Designing a minibinder against a replicative helicase inhibitor G39P domain

The target is a replicative helicase inhibitor G39P N-terminal domain-containing protein from Holdemania.

Target sequence: MNKQETAKILAVIKQTYPAFYYRQSEDDIKKSVTLWQSLFEDDDAVIVGAALKSFIVSDASGYPPTPGQIKEKMRLIMHPDRLSEADAWQAVKIAMRNGIYGAEEEYAKLPEEVKRVCSVSDIRDWAKMDTEDINTVVQSNFLKGFRRRQEQLEQVAMLPSSVKRLISAQKDSVKEIEDKSC

Starting binder: RREFSPSSFREALLLFILDFAEFAEEEFFEEFASLYLRFRDDPELQREFYRILQEAESGEEFLERFKEIVR

Predicted starting complex, target first:
Amino acid sequence: MNKQETAKILAVIKQTYPAFYYRQSEDDIKKSVTLWQSLFEDDDAVIVGAALKSFIVSDASGYPPTPGQIKEKMRLIMHPDRLSEADAWQAVKIAMRNGIYGAEEEYAKLPEEVKRVCSVSDIRDWAKMDTEDINTVVQSNFLKGFRRRQEQLEQVAMLPSSVKRLISAQKDSVKEIEDKSC
Amino acid sequence: RREFSPSSFREALLLFILDFAEFAEEEFFEEFASLYLRFRDDPELQREFYRILQEAESGEEFLERFKEIVR
């Protein structure tokens, strides 16, 4: 987002939390705009604005948001269909229906969040197990791993854009070009 | 001038989110972001949403009419 958009975001924060900005000079405002613009330079201002409002309506603390808290809200509102534990487990159960002979094909259809916590071999092996073992031990272990992985991803999402670019370069593939061409 | 353009639409939408929808519940902003991401690069949908922005009296009315268009 540009400096004009950044200034609008900061003005709303100042108006919502005026006691924290009472003695802010014009020079302090310019420095804040420059800093926040650099932290959100690759971000869509409409999304940043929606995240700010989401933070304000959910805030019980009375303290202004930090850039990291706004980035966290951006991630949450941009992925409103984040896979629930119930939906993740349901996806695995569906894959197990054809897991003996079609494990590779069914695994490829799984959500990325599920793929991070299981393998093709898991789908094949689970498809051979009794329902009692699946609904007790396998389900419990899967959901524990799923929760841990989702928590790890939230920690990575708080990283600066420069660090995120380094992470993305290690995983670079055809993903963005193919998604855009559709 | 107040003619539609992609840049004037984005500015109007930013101001709407910051000023007009200020008492919406948290779920509103999740639904709004999901819909916005679908249409932000489609000028025909942007024109329809710009018209609704001028007519809607609340964030809930805006989302309701918006969902009908993309449904």
């Amino acid at each position: 987002m540009n400096k004009q958009e950044t200034a609008k975001i900061l003005a709303v924060i100042k108006q919502t939390y005026p006691a924290f900005y009472y003695r802010q000079s014009e020079d302090d405002i310019k420095k804040s705009v420059t800093l926040w613009q650099s932290l959100f330079e690759d971000d869509d201002a409409v999304i940043v604005g929606a995240a700010l409002k989401s933070f304000i309506v959910s805030d019980a603390s009375g303290y202004p948001p930090t850039p990291g808290q706004i980035k966290e809200k951006m991630r949450l509102i941009m992925h409103p269909d984040r896979l629930s534990e119930a939906d993740a487990w349901q996806a695995v159960k569906i894959a197990m229906r054809n897991g003996i002979y079609g494990a590779e094909e069914e695994y490829a259809k799984l959500p990325e969040e599920v793929k991070r916590v299981c393998s093709v071999s898991d789908i094949r092996d689970w498809a051979k197990m009794d329902t009692e073992d699946i609904n007790t031990v396998v389900q419990s272990n899967f959901l524990k791993g799923f929760r841990r992985r989702q928590e790890q991803l939230e920690q990575v999402a708080m990283l600066p854009s420069s660090v995120k670019r380094l992470i993305s370069a290690q995983k670079d593939s055809v993903k963005e070009i193919e998604d855009k061409s559709c | 001038r107040r003619e539609f353009s992609p840049s004037s639409f984005r500015e109007a939408l930013l101001l709407f989110i910051l000023d007009f929808a200020e008492f919406a519940e948290e779920e509103f902003f999740e639904e709004f972001a999901s819909l916005y991401l679908r249409f932000r690069d489609d000028p025909e949908l942007q024109r329809e949403f710009y018209r609704i922005l001028q007519e809607a009296e609340s964030g809930e009315e805006f989302l309701e009419r918006f969902k009908e268009i993309v449904r």

All structures and binding effects here are computed predictions, not experimental measurements.

Q: What happens when the starting binder, the first parent, receives p.Glu22Asp and p.Arg40Tyr?

A: The pair is predicted to destabilize the complex severely, and the parent stays. Both are loop positions: Glu22 has no steady target contact, while Arg40 forms a salt bridge with target Asp44. Uncharged tyrosine cannot replace that bridge, a plausible cause, but the candidate has no reliable pose to inspect.

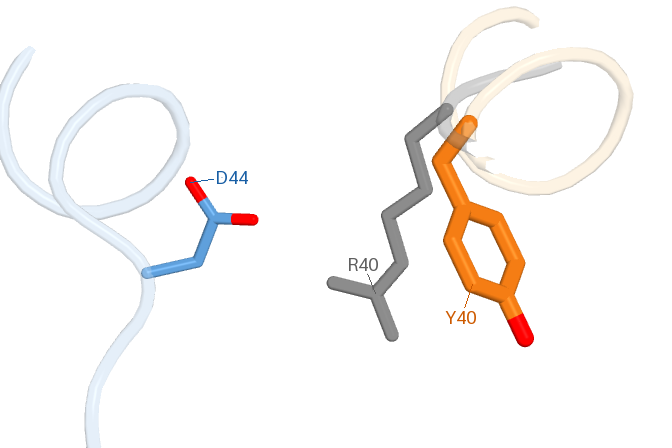
The p.Arg40Tyr variant is overlaid on the parent's pose near target Asp44, with the old side chain gray, the new orange and the target blue. Throughout, dashed lines are the polar contacts of just the one model drawn; only those that persist from model to model count as bonds in the text.

Q: How do p.Tyr36Leu and p.Leu37Val fare in helix 2?

A: They are predicted to be highly damaging and are dropped. The parent's Tyr36 hydrogen-bonds to target Asp44 and lies against Val46 and Ile47, while its Leu37 meets target Ile47 and Met78. Smaller side chains and a missing hydroxyl may undo this patch, though the new pose is too uncertain to tell.

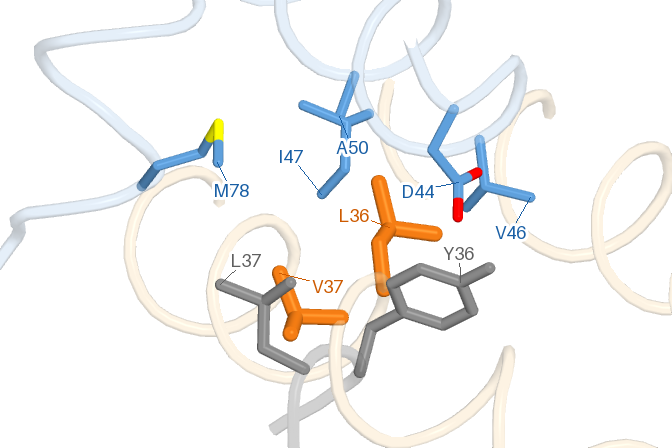
The p.Tyr36Leu and p.Leu37Val variant is overlaid on the parent's pose beside target Asp44, Val46, Ile47 and Met78.

Q: What comes of combining p.Ser7Ala, p.Leu14Phe, p.Asp19Asn and p.Glu30Ile?

A: Together they are predicted to strengthen binding, and this candidate becomes the parent. In helix 1, Phe14 keeps leucine's contacts with target Glu5, Ala45 and Val46 and adds Lys8 and Ile9, suggesting that the ring fills the space better. Binder position 7 stays off the interface, Asn19 loses a faint touch on target Lys53, and Ile30 only grazes target Ser54 and Ile77, the latter a firmer contact for Glu30. No single mutation can take the credit.

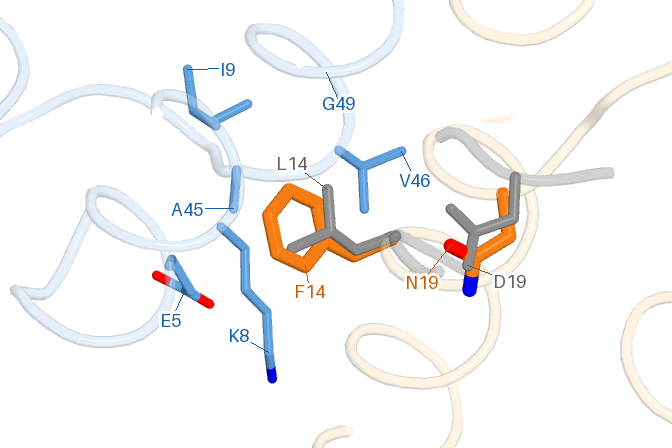
The p.Leu14Phe and p.Asp19Asn sites are shown with target Glu5, Lys8, Ile9, Ala45 and Val46.

Q: What about p.Phe39Ile in helix 2 with p.Ile52Val in helix 3?

A: This pair is predicted to stabilize the complex and is carried forward. Neither position steadily touches the target before or after, so contacts do not explain the gain.

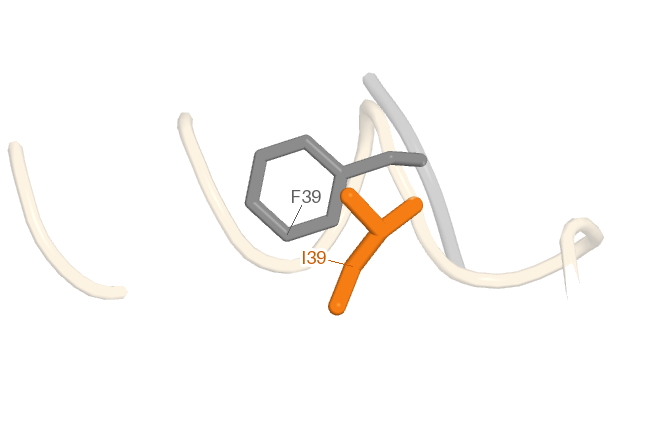
The p.Phe39Ile site is shown with no target residue near enough to draw.

Q: How does helix 1 respond to p.Arg10Gln and p.Leu18Ala?

A: Binding is predicted to weaken sharply, so the parent remains. Position 10 brushes target Asp44 and Val46 either way. Ala18 keeps the backbone hydrogen bond to target Lys53 but loses leucine's packing against Lys8 and Val12, and binder Leu15 also leaves target Lys8. Lost nonpolar contact is the likely cost.

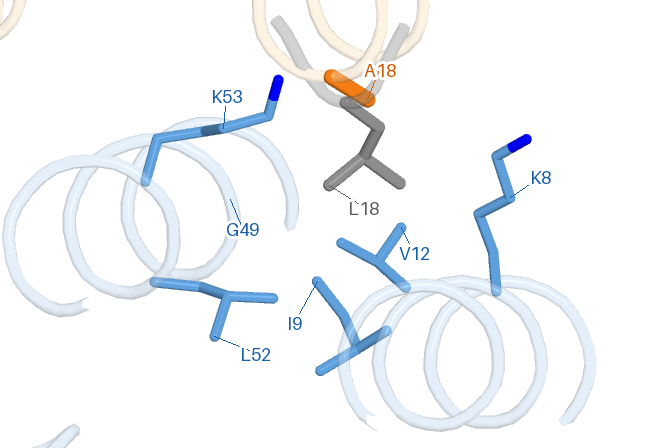
The p.Leu18Ala site is shown with target Lys8, Val12 and Lys53.

Q: What follows from p.Arg1Ser and p.Ser34Gln?

A: They are predicted to be advantageous, and both enter the parent. Position 1 stays clear of the target. In helix 2, Gln34 reaches target Ile77 and Pro80 where serine made no steady contact, probably thanks to its length. Binder Ile30 and Leu37 also settle against target Ile77 and Met78, respectively.

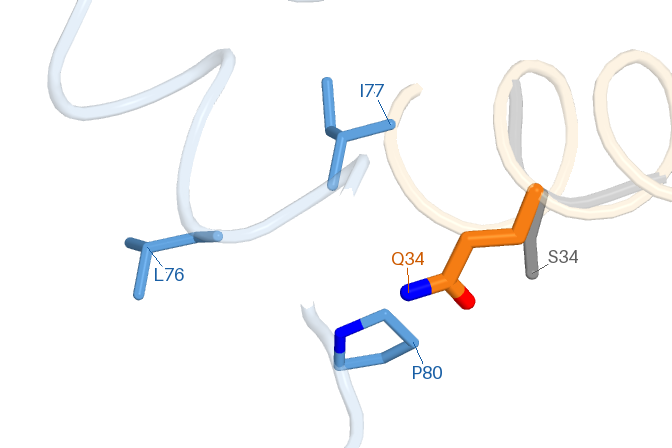
The p.Ser34Gln site is shown with target Leu76, Ile77 and Pro80.

Q: What is the effect of p.Leu18Glu with p.Glu26Gln?

A: A large weakening of binding is predicted, and neither is kept. Glu18 holds target Val12 and the backbone bond to Lys53 but loses Lys8, while binder Phe14 and Leu15 also shed contacts. In helix 2, Gln26 still meets target Ser54 and Ser58, and trades the salt bridge with Lys73 for a hydrogen bond. Placing a charge in leucine's largely nonpolar site may be the greater problem.

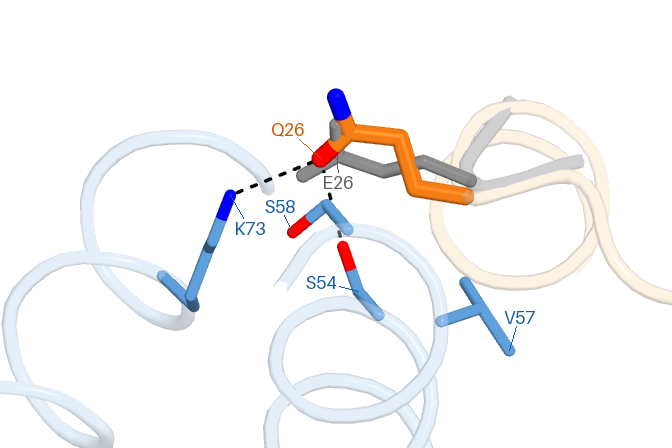
The p.Glu26Gln site is shown with target Ser54, Ser58 and Lys73, with the parent overlaid on the new pose.

Q: Where do p.Leu15Thr and p.Phe29Gln lead?

A: They are predicted to destabilize the complex and are set aside. In helix 1, the shorter Thr15 loses target Lys8. In helix 2, Gln29 retains target Lys53 and Ser54 but not Val57, which probably suits a nonpolar ring better. Either loss could matter.

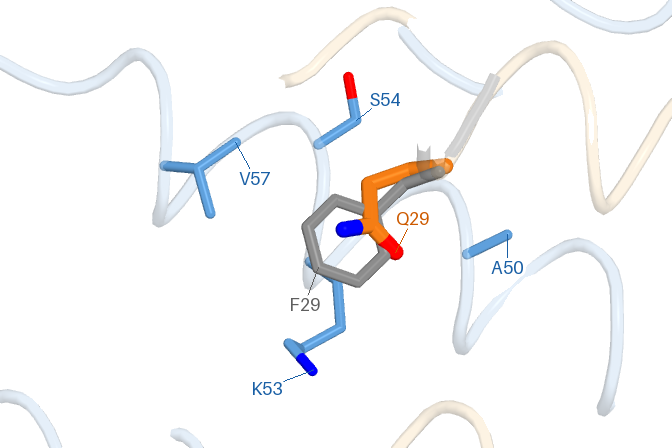
The p.Phe29Gln site is shown with target Ala50, Lys53, Ser54 and Val57.

Q: What does p.Phe62Val do alone in helix 4?

A: It is predicted to stabilize the complex and joins the parent. Neither side chain steadily contacts the target, so the effect is presumably indirect. Binder Leu18 gains target Gly49, while binder Ile17 and Phe29 lose some contacts, shifts that do not clearly explain the benefit.

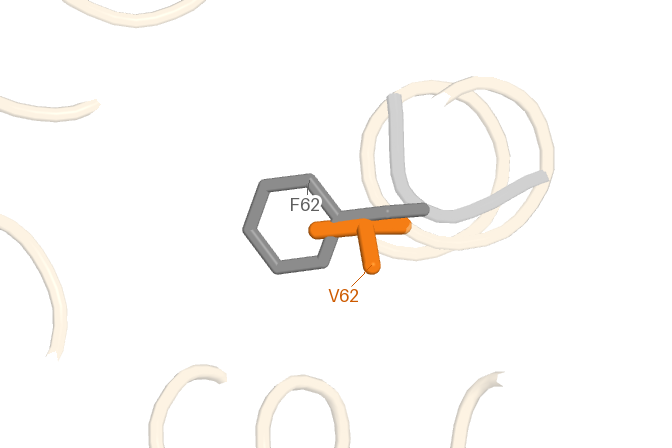
The p.Phe62Val site is shown with no target residue within drawing range.

Q: How about p.Arg10Leu together with p.Phe29Leu?

A: The combination is predicted to be very damaging, leaving the parent in place. The parent's Arg10 only skims target Asp44 and Val46, whereas its Phe29 rests on target Lys53 and Val57. Leucine may not replace that ring, but no dependable pose emerges to confirm this.

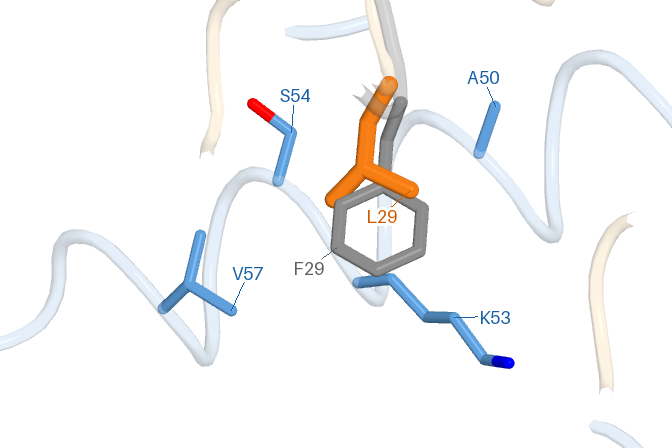
The p.Phe29Leu site is shown with target Lys53 and Val57.

Q: What do p.Ile17Tyr and p.Phe20Trp bring?

A: They are predicted to weaken binding greatly and are discarded. In helix 1, Tyr17 adds target Val46 to the existing Ala50 contact, and loop residue Trp20 preserves the backbone hydrogen bond to target Lys53. Binder Leu18 loses target Gly49, however. The added bulk may disturb the fit, though the contacts explain little of so large a drop.

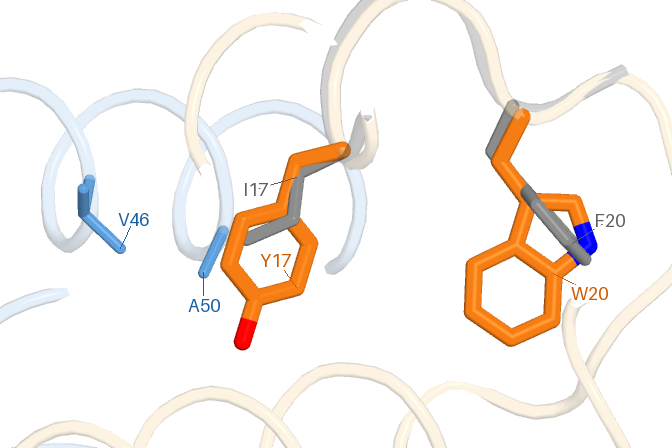
The p.Ile17Tyr and p.Phe20Trp sites are shown with target Val46 and Ala50, with the parent overlaid on the new pose.

Q: What happens with p.Glu26Ser alone?

A: It is predicted to be tolerated, with essentially no change, and the parent keeps Glu26. Serine gives up target Ser58 and the Lys73 salt bridge, but hydrogen-bonds to both the side chain and backbone of Ser54. Binder Phe29 gains target Ala50 and Ser54. The bridge thus appears replaceable.

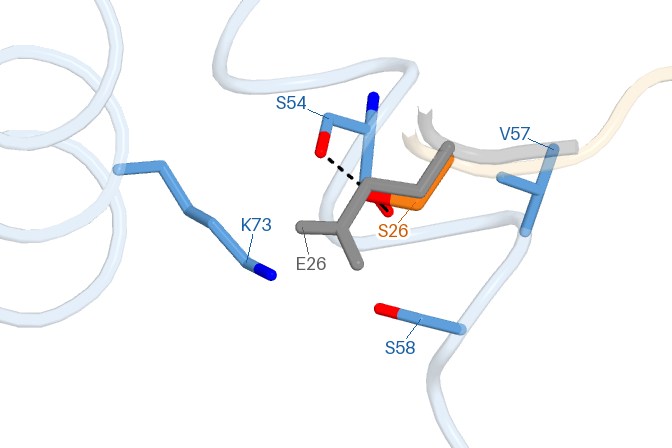
The p.Glu26Ser site is shown with target Ser54, Ser58 and Lys73.

Q: How do p.Arg10Ser, p.Phe20Val, p.Ala24Val and p.Val52Ile combine?

A: Weaker binding is predicted, so the parent stands. Ser10 loses a marginal touch on target Asp44, Val20 keeps the backbone bond to target Lys53, and loop position 24 still grazes target Val57. Restored Ile52 remains off the interface. Binder Leu18 loses target Gly49 while Ile17 and Phe29 gain contacts, leaving no clear cause.

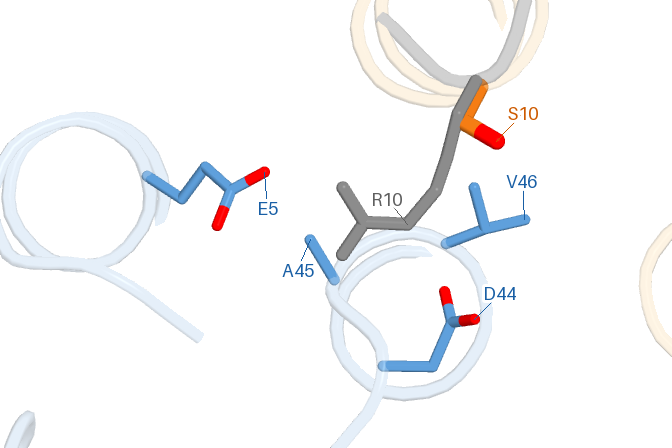
The p.Arg10Ser site is shown with target Asp44 and Val46.

Q: What results from p.Phe29Leu with p.Ala33Glu?

A: The complex is predicted to be strongly destabilized, and the candidate is dropped. Leu29 keeps target Lys53 but exchanges Val57 for Ser54. One helical turn along, Glu33 meets target Ala50 as well as alanine's partner Ile77. The pose shifts and binder Ile30 loses target Ile77, perhaps because a larger, charged residue suits this nonpolar spot poorly.

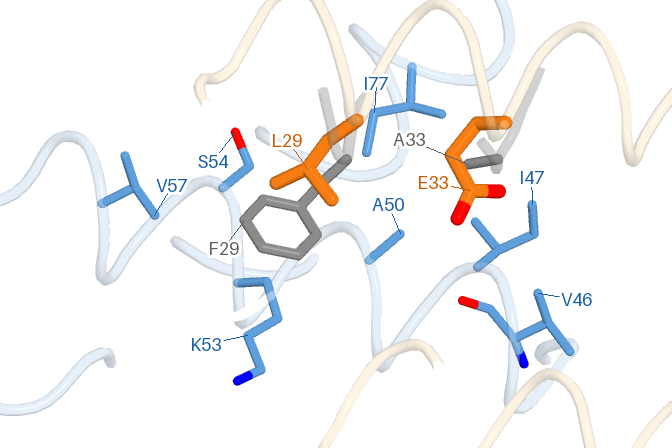
The p.Ala33Glu and p.Phe29Leu sites are shown with target Ala50, Lys53, Val57 and Ile77.

Q: How does helix 2 take p.Glu26Asn, p.Phe29Met, p.Ile30Val and p.Gln34Asn?

A: The set is predicted to be severely damaging and is not adopted. Asn26 keeps only a hydrogen bond to target Ser54, and Met29 swaps target Val57 for Ala50. Val30 and Asn34 both lose target Ile77, including glutamine's hydrogen bond to its backbone, though Asn34 touches Pro80. The smaller side chains probably lack the reach.

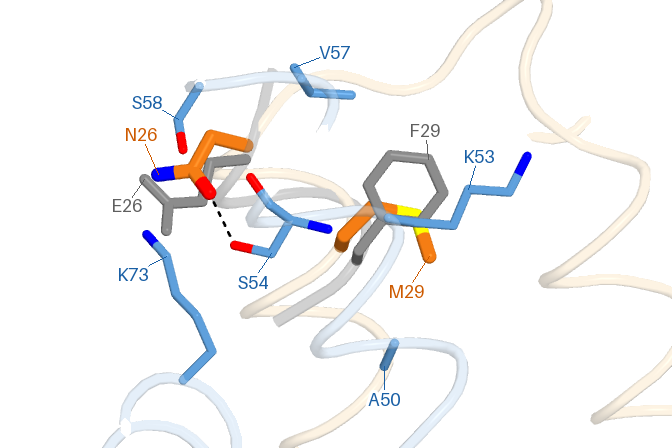
The p.Glu26Asn and p.Phe29Met sites are shown with target Ala50, Ser54, Val57 and Lys73.

Q: What is the outcome of p.Glu25Ala, p.Glu26Arg, p.Tyr36Phe and p.Arg40Leu?

A: They are predicted to weaken binding drastically, and the parent is retained. Ala25 loses a light touch on target Val57. Arg26, possibly repelled by target Lys73, abandons glutamate's partners and merely brushes Leu76. Phe36 only grazes target Val46, which Leu40 now packs against. Both polar links to target Asp44 vanish, probably adding to the loss.

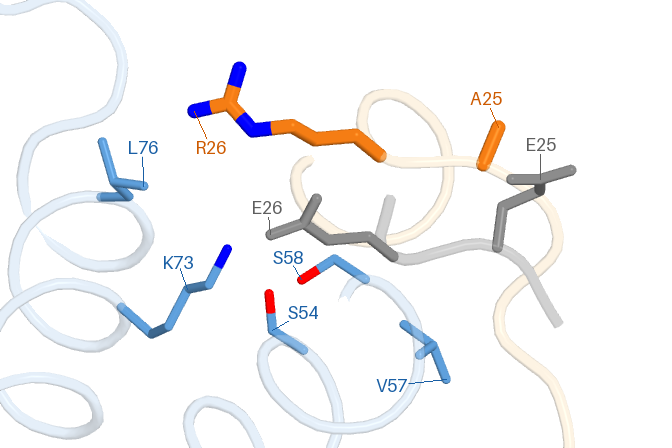
The p.Glu26Arg and p.Glu25Ala sites are shown with target Ser54, Val57, Lys73 and Leu76.

The best design is the parent established by p.Phe62Val, which also carries p.Arg1Ser, p.Ser7Ala, p.Leu14Phe, p.Asp19Asn, p.Glu30Ile, p.Ser34Gln, p.Phe39Ile and p.Ile52Val. It is predicted to bind far better than the start, with a confidently modelled interface.

Final binder: SREFSPASFREALFLFILNFAEFAEEEFFIEFAQLYLRIRDDPELQREFYRVLQEAESGEEVLERFKEIVR

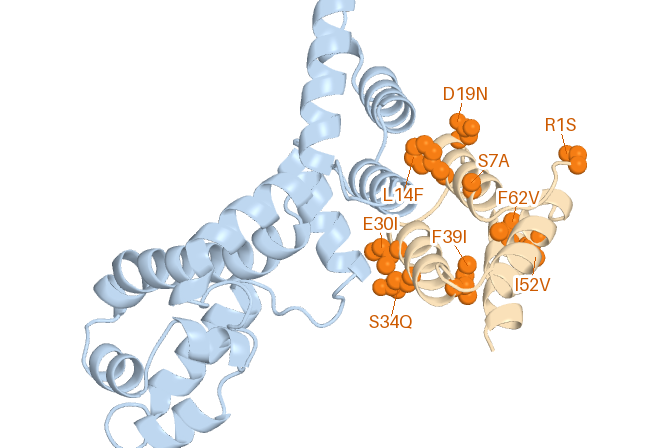
The final complex shows the target in pale blue, the binder in pale orange and side chains changed from the start as orange spheres.

What, then, does this target want? On binder helix 1, the predictions favor nonpolar side chains: Phe14, Leu15 and Leu18 around target Lys8, Ile9 and Val12, with Leu13 and Ile17 against target Val46 and Ala50. On helix 2, they favor an aromatic Phe29 against target Lys53 and Val57, and Ile30, a small Ala33 and a long Gln34 around target Ile77, with Leu37 against target Ile47 and Met78. The favored polar partners are Tyr36 and Arg40 for target Asp44, and glutamate or serine at position 26 for target Ser54. Smaller residues at binder positions 39, 52 and 62, away from the target, also accompany predicted gains.

The predictions discourage shrinking or charging position 18, replacing Phe29, enlarging positions 17 and 33, putting arginine at 26, and removing the partners of target Asp44. Each warning comes from combined mutations, so the individual costs remain uncertain.